Researcher: This site on blasticidin-S deaminase offers a strand with backbone groups available for hydrogen bonding, flanked by largely nonpolar side chains. How can a 64-residue minibinder satisfy both?

The target sequence is: MTTLSFVAATELAATLGDDPNHTVAAAALGLNGNIYAGVNNHHFNGGPCAELVVLGVAARAHAGNLATMVAVGDGGRGVISPCGRCRQVMLDQHPDICVLVPLDD

The starting binder is: QYLEFEIELGGRTVVVIFEVEEENAEEVRRFIERIKRAESVAEKRRLLRELQERFGEIIVVLRN

Here is the predicted structure of the unmutated complex.
């Protein structure tokens, strides 16, 4: 279900509070049915986006192929599109992954 | 409650995920049928934005 990763990311984003170091939550659904979630590390020197953190979490868990990925911003910002780096890494590692984005991306 | 629909848009199939209150679900389903029947991409996009404004945020699934 594509909604499972969205619900997980939204719930995690709601826990972030007003912390400038961690402003985005992401979650992926594996083909195995498990959810892998994480938050970004914000830094002008290129700290990892939440999607990259999720890829590492999934790899540690030996998740295999991921079906969906979504990132949700803090403060009620809703779903956000991945940056170019995250898009490239996701395509390279999970060529069939589906990414959830806002309507006007 | 979440509803999931497939809509043809510009020759592509777009999967739309929509959060809606249960009491509004039938009205939203009828609105989706209006979108599916629309003749142009521009009209479909306009109706999707109206749906979002009236009933809540729309999420689009992009396939690679």
């Amino acid at each position: 279900m594509t909604t499972l990763s969205f619900v997980a990311a939204t719930e995690l984003a709601a826990t972030l509070g007003d912390d400038p170091n961690h402003t985005v939550a992401a979650a992926a659904l594996g083909l195995n049915g498990n959810i892998y979630a994480g938050v970004n590390n914000h830094h002008f020197n290129g700290g990892p986006c939440a999607e990259l953190v999720v890829l590492g979490v999934a790899a540690r868990a030996h998740a295999g192929n991921l079906a969906t990925m979504v990132a949700v911003g803090d403060g009620g910002r809703g779903v956000i599109s991945p940056c170019g780096r995250c898009r490239q890494v996701m395509l390279d590692q999970h060529p069939d992954i589906c990414v959830l984005v806002p309507l006007d991306d | 409650q979440y509803l999931e629909f497939e809509i043809e848009l510009g020759g592509r199939t777009v999967v739309v995920i929509f959060e809606v209150e249960e009491e509004n679900a039938e009205e939203v389903r009828r609105f989706i049928e209006r979108i599916k029947r629309a003749e142009s991409v521009a009209e479909k996009r306009r109706l999707l934005r109206e749906l979002q404004e009236r009933f809540g945020e729309i999420i689009v699934v992009l396939r690679n």

Modeller: The structures and the effects on binding are all computed, and none has been tested experimentally. Initially, the binder's third strand pairs with the target, V60 and L62 making backbone hydrogen bonds to target V101 and V99. Binder Y2 rests on the target helix at T3, F6 and V7, and binder R49 forms a salt bridge with target D104. Each variant is compared with the reference, the best design so far.

Researcher: In which direction does the binder substitution I58G shift affinity?

Modeller: Downward, by prediction. I58, in the loop before the third strand, lies against target L103, and the variant cannot be placed reliably. Glycine probably both removes nonpolar contact and loosens the loop. I58 stays.

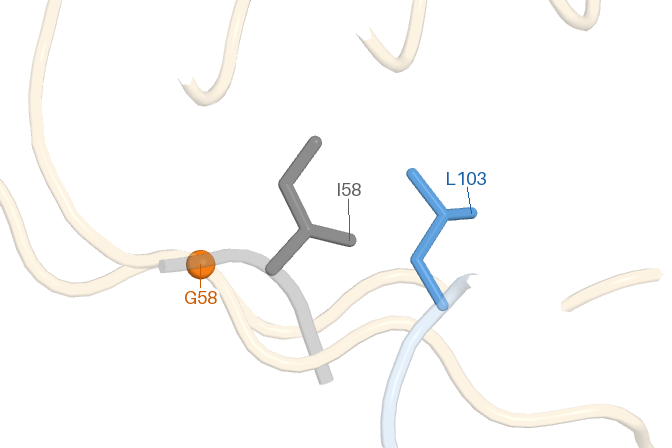
I58G near target L103, laid onto the earlier pose, with the old side chain gray, the new one orange and target residues blue. The close-ups each come from a single predicted structure, whose polar contacts are dashed; the text goes by what most predictions agree on, which may be fewer bonds.

Researcher: Would binding suffer with E57Q?

Modeller: No, it is predicted to improve. In that same loop, E57 only grazes target G78 and V79, whereas Q57 settles against both and hydrogen-bonds to the V79 backbone. A neutral amide can donate hydrogen bonds and is easier to bury than a carboxylate, which may explain the gain. This becomes the reference.

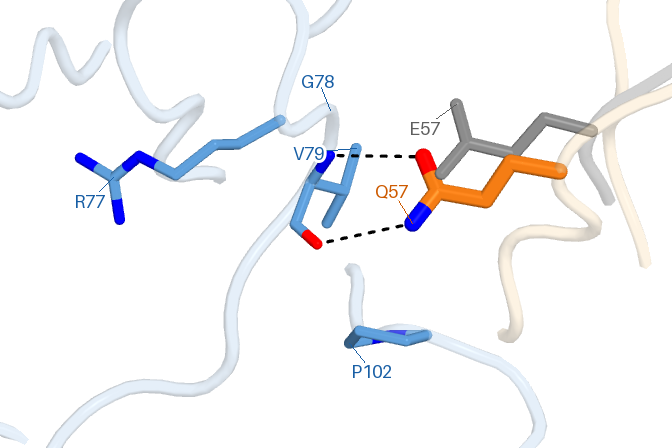
E57Q with target R77, G78, V79 and P102.

Researcher: Does I17M/Q57L strengthen binding?

Modeller: No, predicted binding is much weaker, with no dependable pose. Leucine cannot make the glutamine's hydrogen bond to target V79, and methionine replaces a second-strand isoleucine that contacts target T2 and T3. Either could be responsible, and neither is kept.

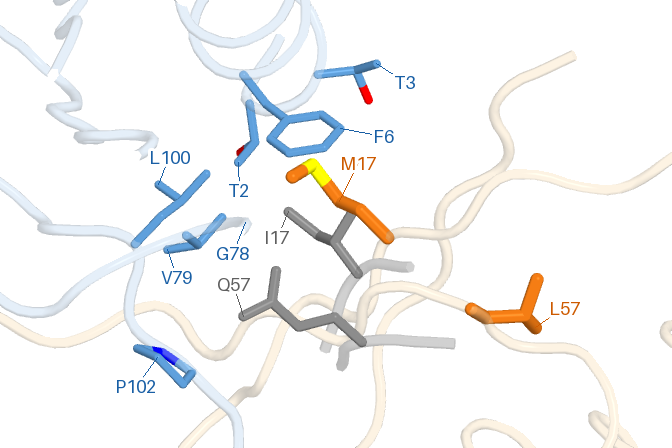
I17M/Q57L with target T2, T3, F6, G78 and V79.

Researcher: How does Y2F/I17V affect the favourability of binding?

Modeller: It goes up in the prediction. Without its hydroxyl, the first-strand ring contacts target T3 as well as F6 and V7, while the smaller V17 only brushes target T2 and T3. Phenylalanine may suit this largely nonpolar helix face better, though the effects are not separated. Both enter the reference.

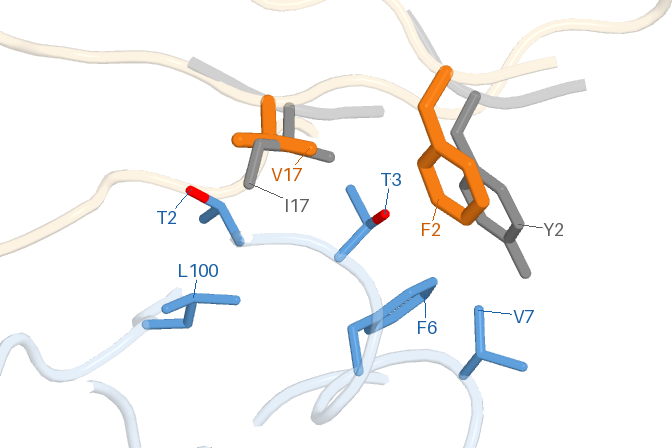
Y2F/I17V with target T2, T3, F6, V7 and L100.

Researcher: Does I7V/V61M weaken or strengthen the association?

Modeller: It is predicted to weaken it greatly. Binder position 7, in the first strand, has no lasting target contact either way, and M61, in the third, meets target C98 and L100 just as valine does. The contacts leave the drop unexplained. The reference stands.

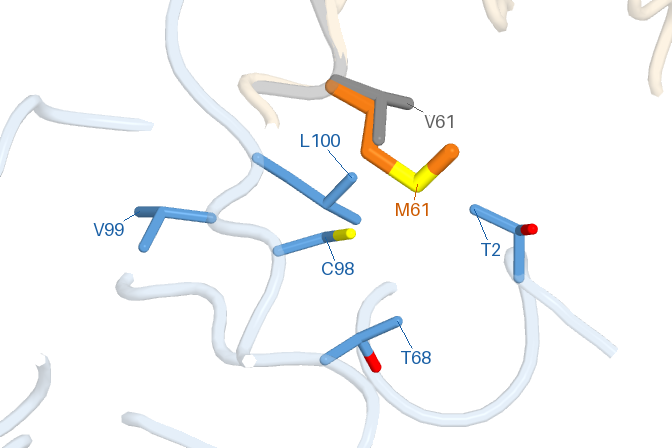
V61M with target T2, T68, C98, V99 and L100.

Researcher: Which way does I59V/R63P move affinity?

Modeller: Upward; computed affinity rises. V59 keeps the isoleucine's contacts with target F6, V79 and L100, while P63 only skims target I97 to V99, where arginine leaned on C98. Binder E4 gains a hydrogen bond to target T2, binder V17 reaches target F6, and binder V61 trades target C98 for T2. Binder N64 leaves target L91. This suggests the binder reseats itself, though neither substitution can be credited alone. Both are carried forward.

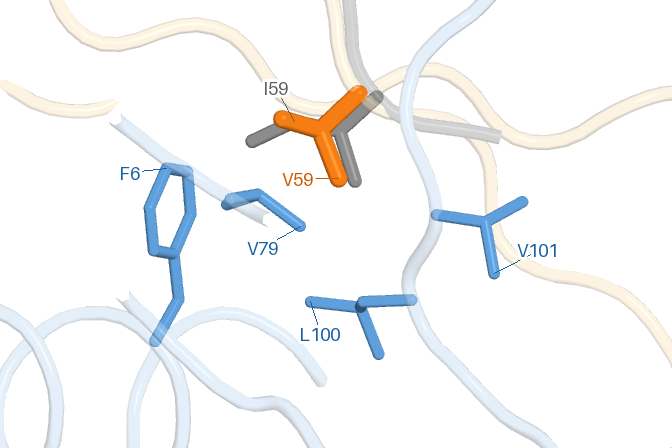
I59V with target F6, V79, L100 and V101.

Researcher: If V61M/L62I were made, would binding suffer?

Modeller: No, it is expected to hold roughly steady. M61 retains target L100 and exchanges T2 for C98. I62 preserves the backbone bond to target V99 and adds side-chain contact there, but binder V60 loses its side-chain contact with target V101. Gains and losses may cancel, and the reference is unchanged.

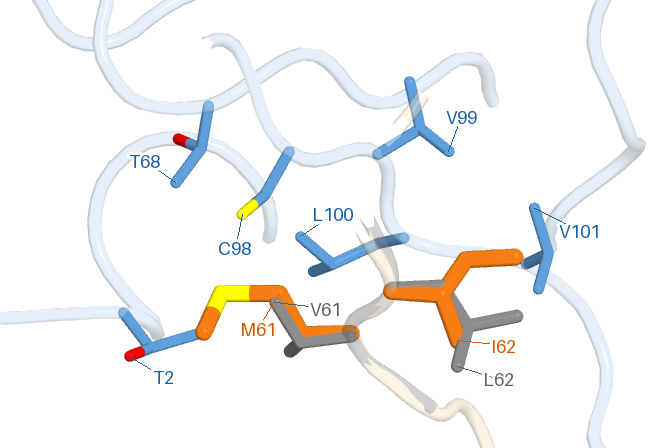
V61M/L62I with target T2, C98, V99, L100 and V101.

Researcher: Is binding stronger with F2Y/V59I?

Modeller: No, the prediction is weaker binding. Both positions revert to their starting residues. Tyrosine loses target T3, while isoleucine meets the same target F6, V79 and L100 as valine. The hydroxyl or the extra bulk could be the cost, so F2 and V59 remain.

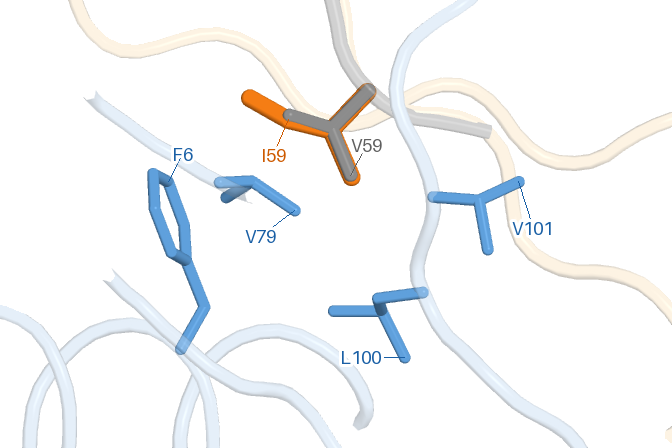
V59I with target F6, V79, L100 and V101.

Researcher: What does L62I alone do to the favourability of binding?

Modeller: It is essentially unaffected in the prediction. Isoleucine keeps the backbone bond to target V99 and the contact with V101, and also lies against V99. Its branched shape suits a strand, but the added contact brings no evident benefit. The reference keeps leucine.

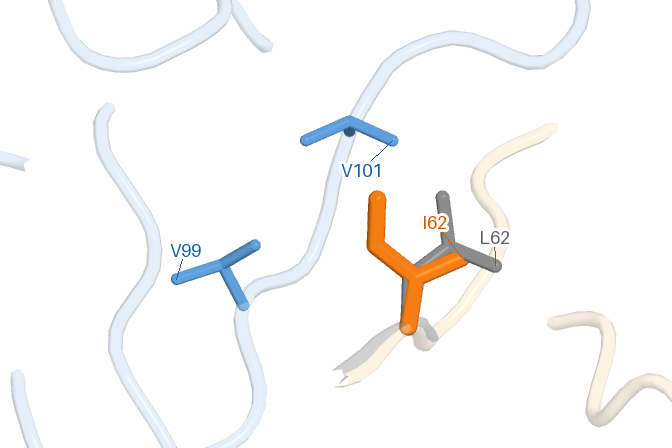
L62I with target V99 and V101.

Researcher: Does V59W/V61I weaken the association or strengthen it?

Modeller: It weakens it sharply, by prediction. W59 adds target V101 to its neighbours, I61 adds target C98, and binder V17 moves from target F6 to L100. Meanwhile, binder Q57 loses target G78 and its hydrogen bond to V79. The added bulk plausibly displaces that loop, so new contacts come at the expense of existing ones. Neither is kept.

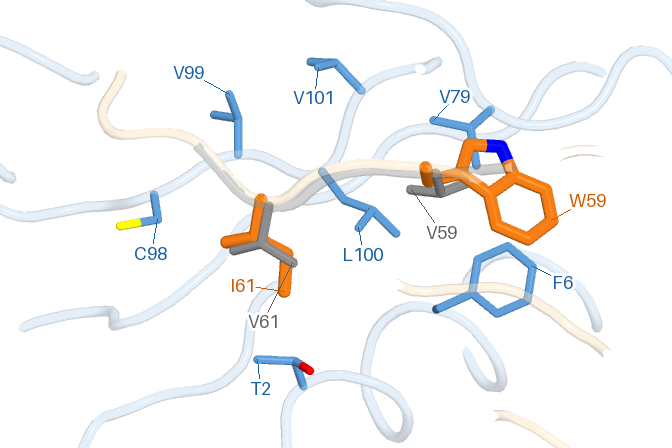
V59W/V61I with target F6, V79, C98, L100 and V101.

Researcher: In which direction does V61T/N64Y shift affinity?

Modeller: Steeply downward, in the prediction. Polar T61 has only glancing contact with target C98 to L100, where valine sat against T2 and L100. Terminal N64 hydrogen-bonds to the backbones of target R87 and I97 and nestles against M90 and V99. Y64 instead lies by target V101 and L103 and bonds to the D104 backbone, at the strand's other end. Binder E4 gains contacts at target T2 and T3, and binder V60 loses side-chain contact with target V101. This suggests a rearranged binding mode, and the reference stands.

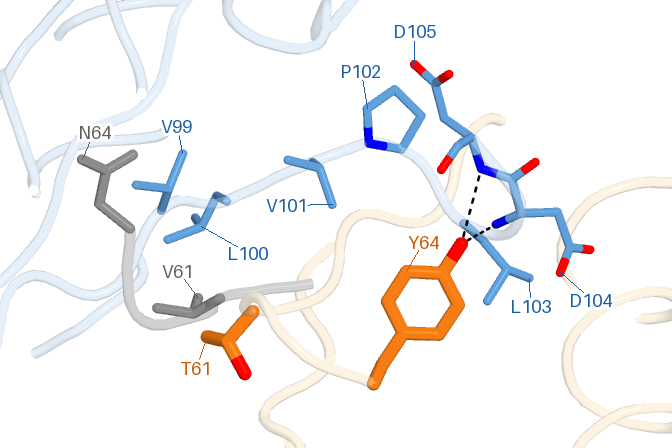
V61T/N64Y with target V99 to D105, the old binder laid onto the new pose.

Researcher: Would E21S hurt binding?

Modeller: No, predicted binding stays about level. Neither residue at this binder loop position makes sustained contact with the target, so the lost charge seems to matter little. E21 stays.

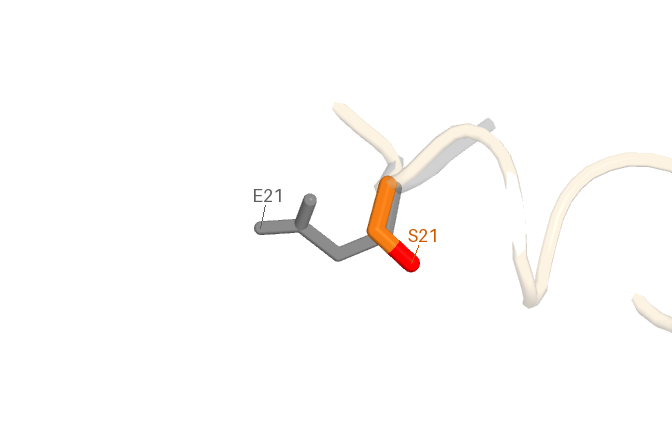
E21S, with no target residue near enough to draw.

Researcher: Does L62F strengthen binding?

Modeller: No, modelled binding gets weaker. The backbone bond to target V99 survives and binder V61 picks up target C98, but the ring loses leucine's contact with target V101. A flat aromatic group seems to fit here less well than leucine or isoleucine. It is not kept.

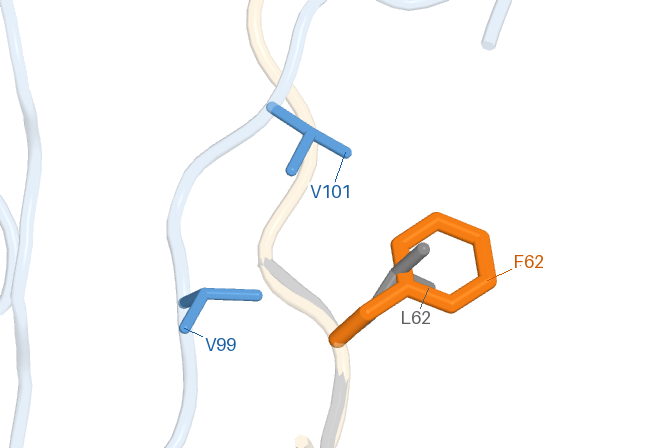
L62F with target V99 and V101.

Researcher: How does I7V/V61M affect the favourability of binding on the present reference?

Modeller: It goes up, by prediction. Binder V7 still has no lasting target contact, but M61 adds target C98 while holding T2 and L100, and binder V17 gains target T2. The same pair fared much worse before I59V/R63P, so its effect appears to depend on the surroundings. M61 was also neutral alongside L62I, so methionine cannot take sole credit. Both enter the reference.

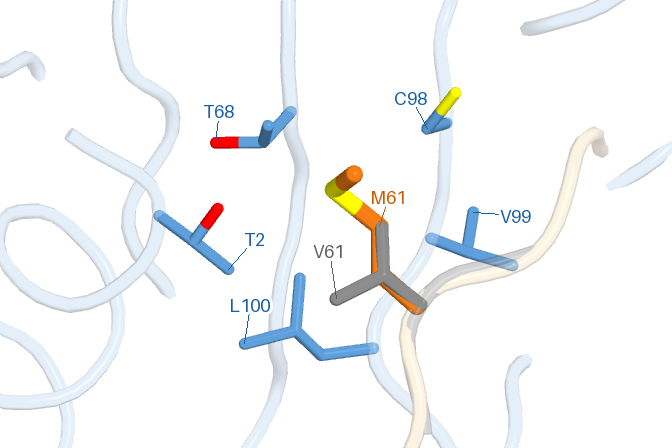
V61M with target T2, T68, C98, V99 and L100.

Researcher: Is the association weaker or stronger with L48W/Q57V?

Modeller: Far weaker in the prediction, and the pose is uncertain. L48, on the binder's second helix, contacts target L103, and tryptophan may crowd that spot. Valine also cannot supply the glutamine's hydrogen bond to target V79. The two costs cannot be separated, and neither substitution is kept.

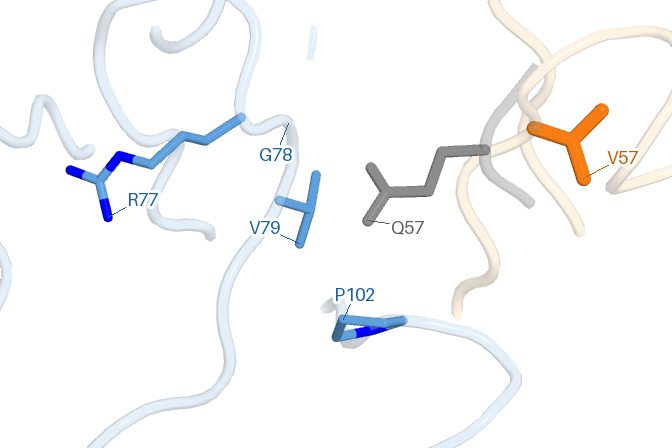
Q57V with target R77, G78, V79 and P102, laid onto the earlier pose.

Researcher: Which way does F2M/L48G shift affinity?

Modeller: Downward; computed affinity drops a long way. F2 spans target T3, F6, V7 and T10, whereas methionine reaches only F6 and V7. G48 gives up target L103, and binder V17 loses target T2. Less nonpolar coverage is a likely cause, and glycine may also destabilise the binder's helix. The reference stands.

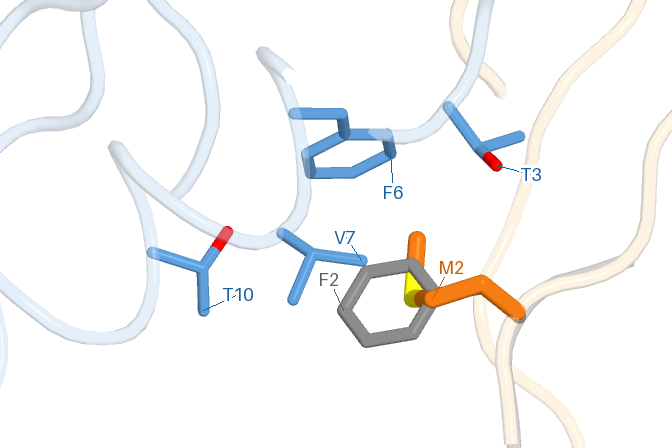
F2M with target T3, F6, V7 and T10.

Researcher: Would binding suffer with F18M/L62I?

Modeller: No, it is predicted to improve. Second-strand position 18 only grazes target F6 with either residue, and I62 again adds contact with target V99. Binder V15 gains target T2, while binder L48 leaves target L103. Since L62I was neutral earlier, M18 may help indirectly, but neither is isolated on this reference. Both are carried forward.

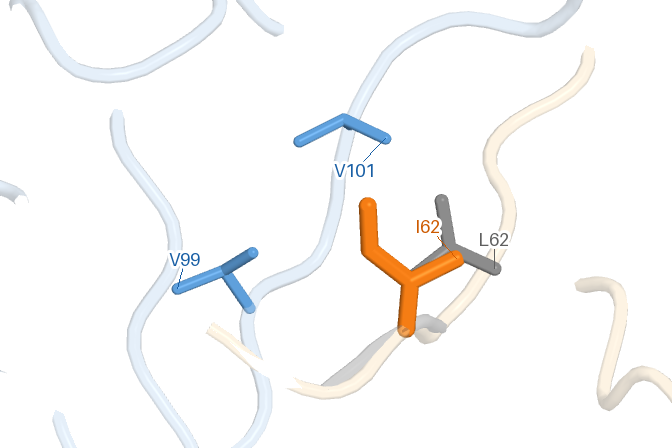
L62I with target V99 and V101.

Researcher: Does Q52Y/V59I strengthen binding?

Modeller: No, it is predicted to be much weaker, and no reliable pose emerges. Q52, on the second helix, just brushes target L103, while V59 sits among target F6, V79 and L100. Both replacements add bulk, and crowding at either site is possible. Neither is kept.

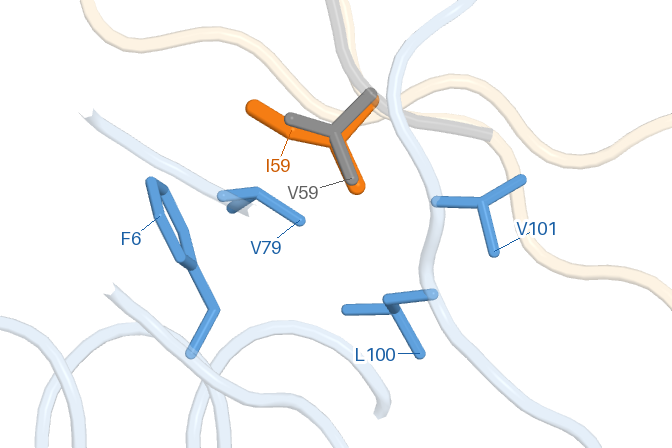
V59I with target F6, V79, L100 and V101.

Researcher: Which design is best overall?

Modeller: The one carrying Y2F/I7V/I17V/F18M/E57Q/I59V/V61M/L62I/R63P. Its predicted binding is far better than the start's, and its interface is modelled with confidence.

Its sequence is: QFLEFEVELGGRTVVVVMEVEEENAEEVRRFIERIKRAESVAEKRRLLRELQERFGQIVVMIPN

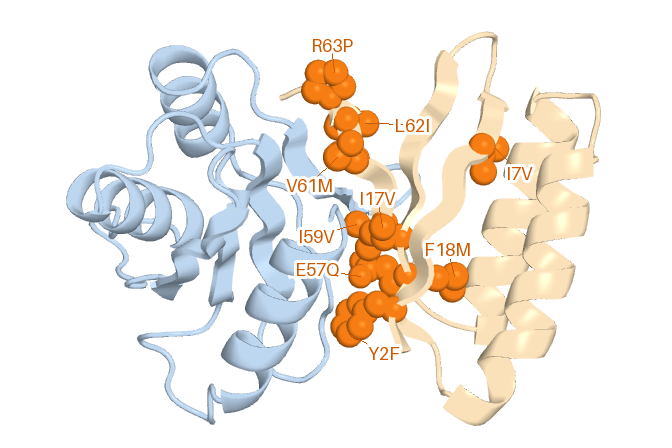
The final complex, with the target pale blue, the binder pale orange and side chains that differ from the start as orange spheres.

Researcher: What does this target want from a binder?

Modeller: The predictions favour a strand paired with its own, with binder I58, V60, I62 and N64 making backbone hydrogen bonds to target L103, V101, V99 and I97. They favour aliphatic side chains along it: isoleucine at 58, compact valine at 59 among target F6, V79 and L100, and leucine or isoleucine at 62. At 61, methionine can cover target C98 and L100, but its value depends on the rest of the binder.

At the strand's ends, they favour amides that bond to the target backbone, binder Q57 to V79 and binder N64 to R87. Binder F2 covers the target's first helix, supported by V17, while binder E4 bonds to target T2 and binder R49 retains its salt bridge to target D104.

They disfavour glycine at binder position 58 and phenylalanine at 62. Nonpolar replacements for Q57, enlarging V59, replacing F2 or L48, and T61 with Y64 also fare worse, though only as parts of paired substitutions, so their individual costs are less certain.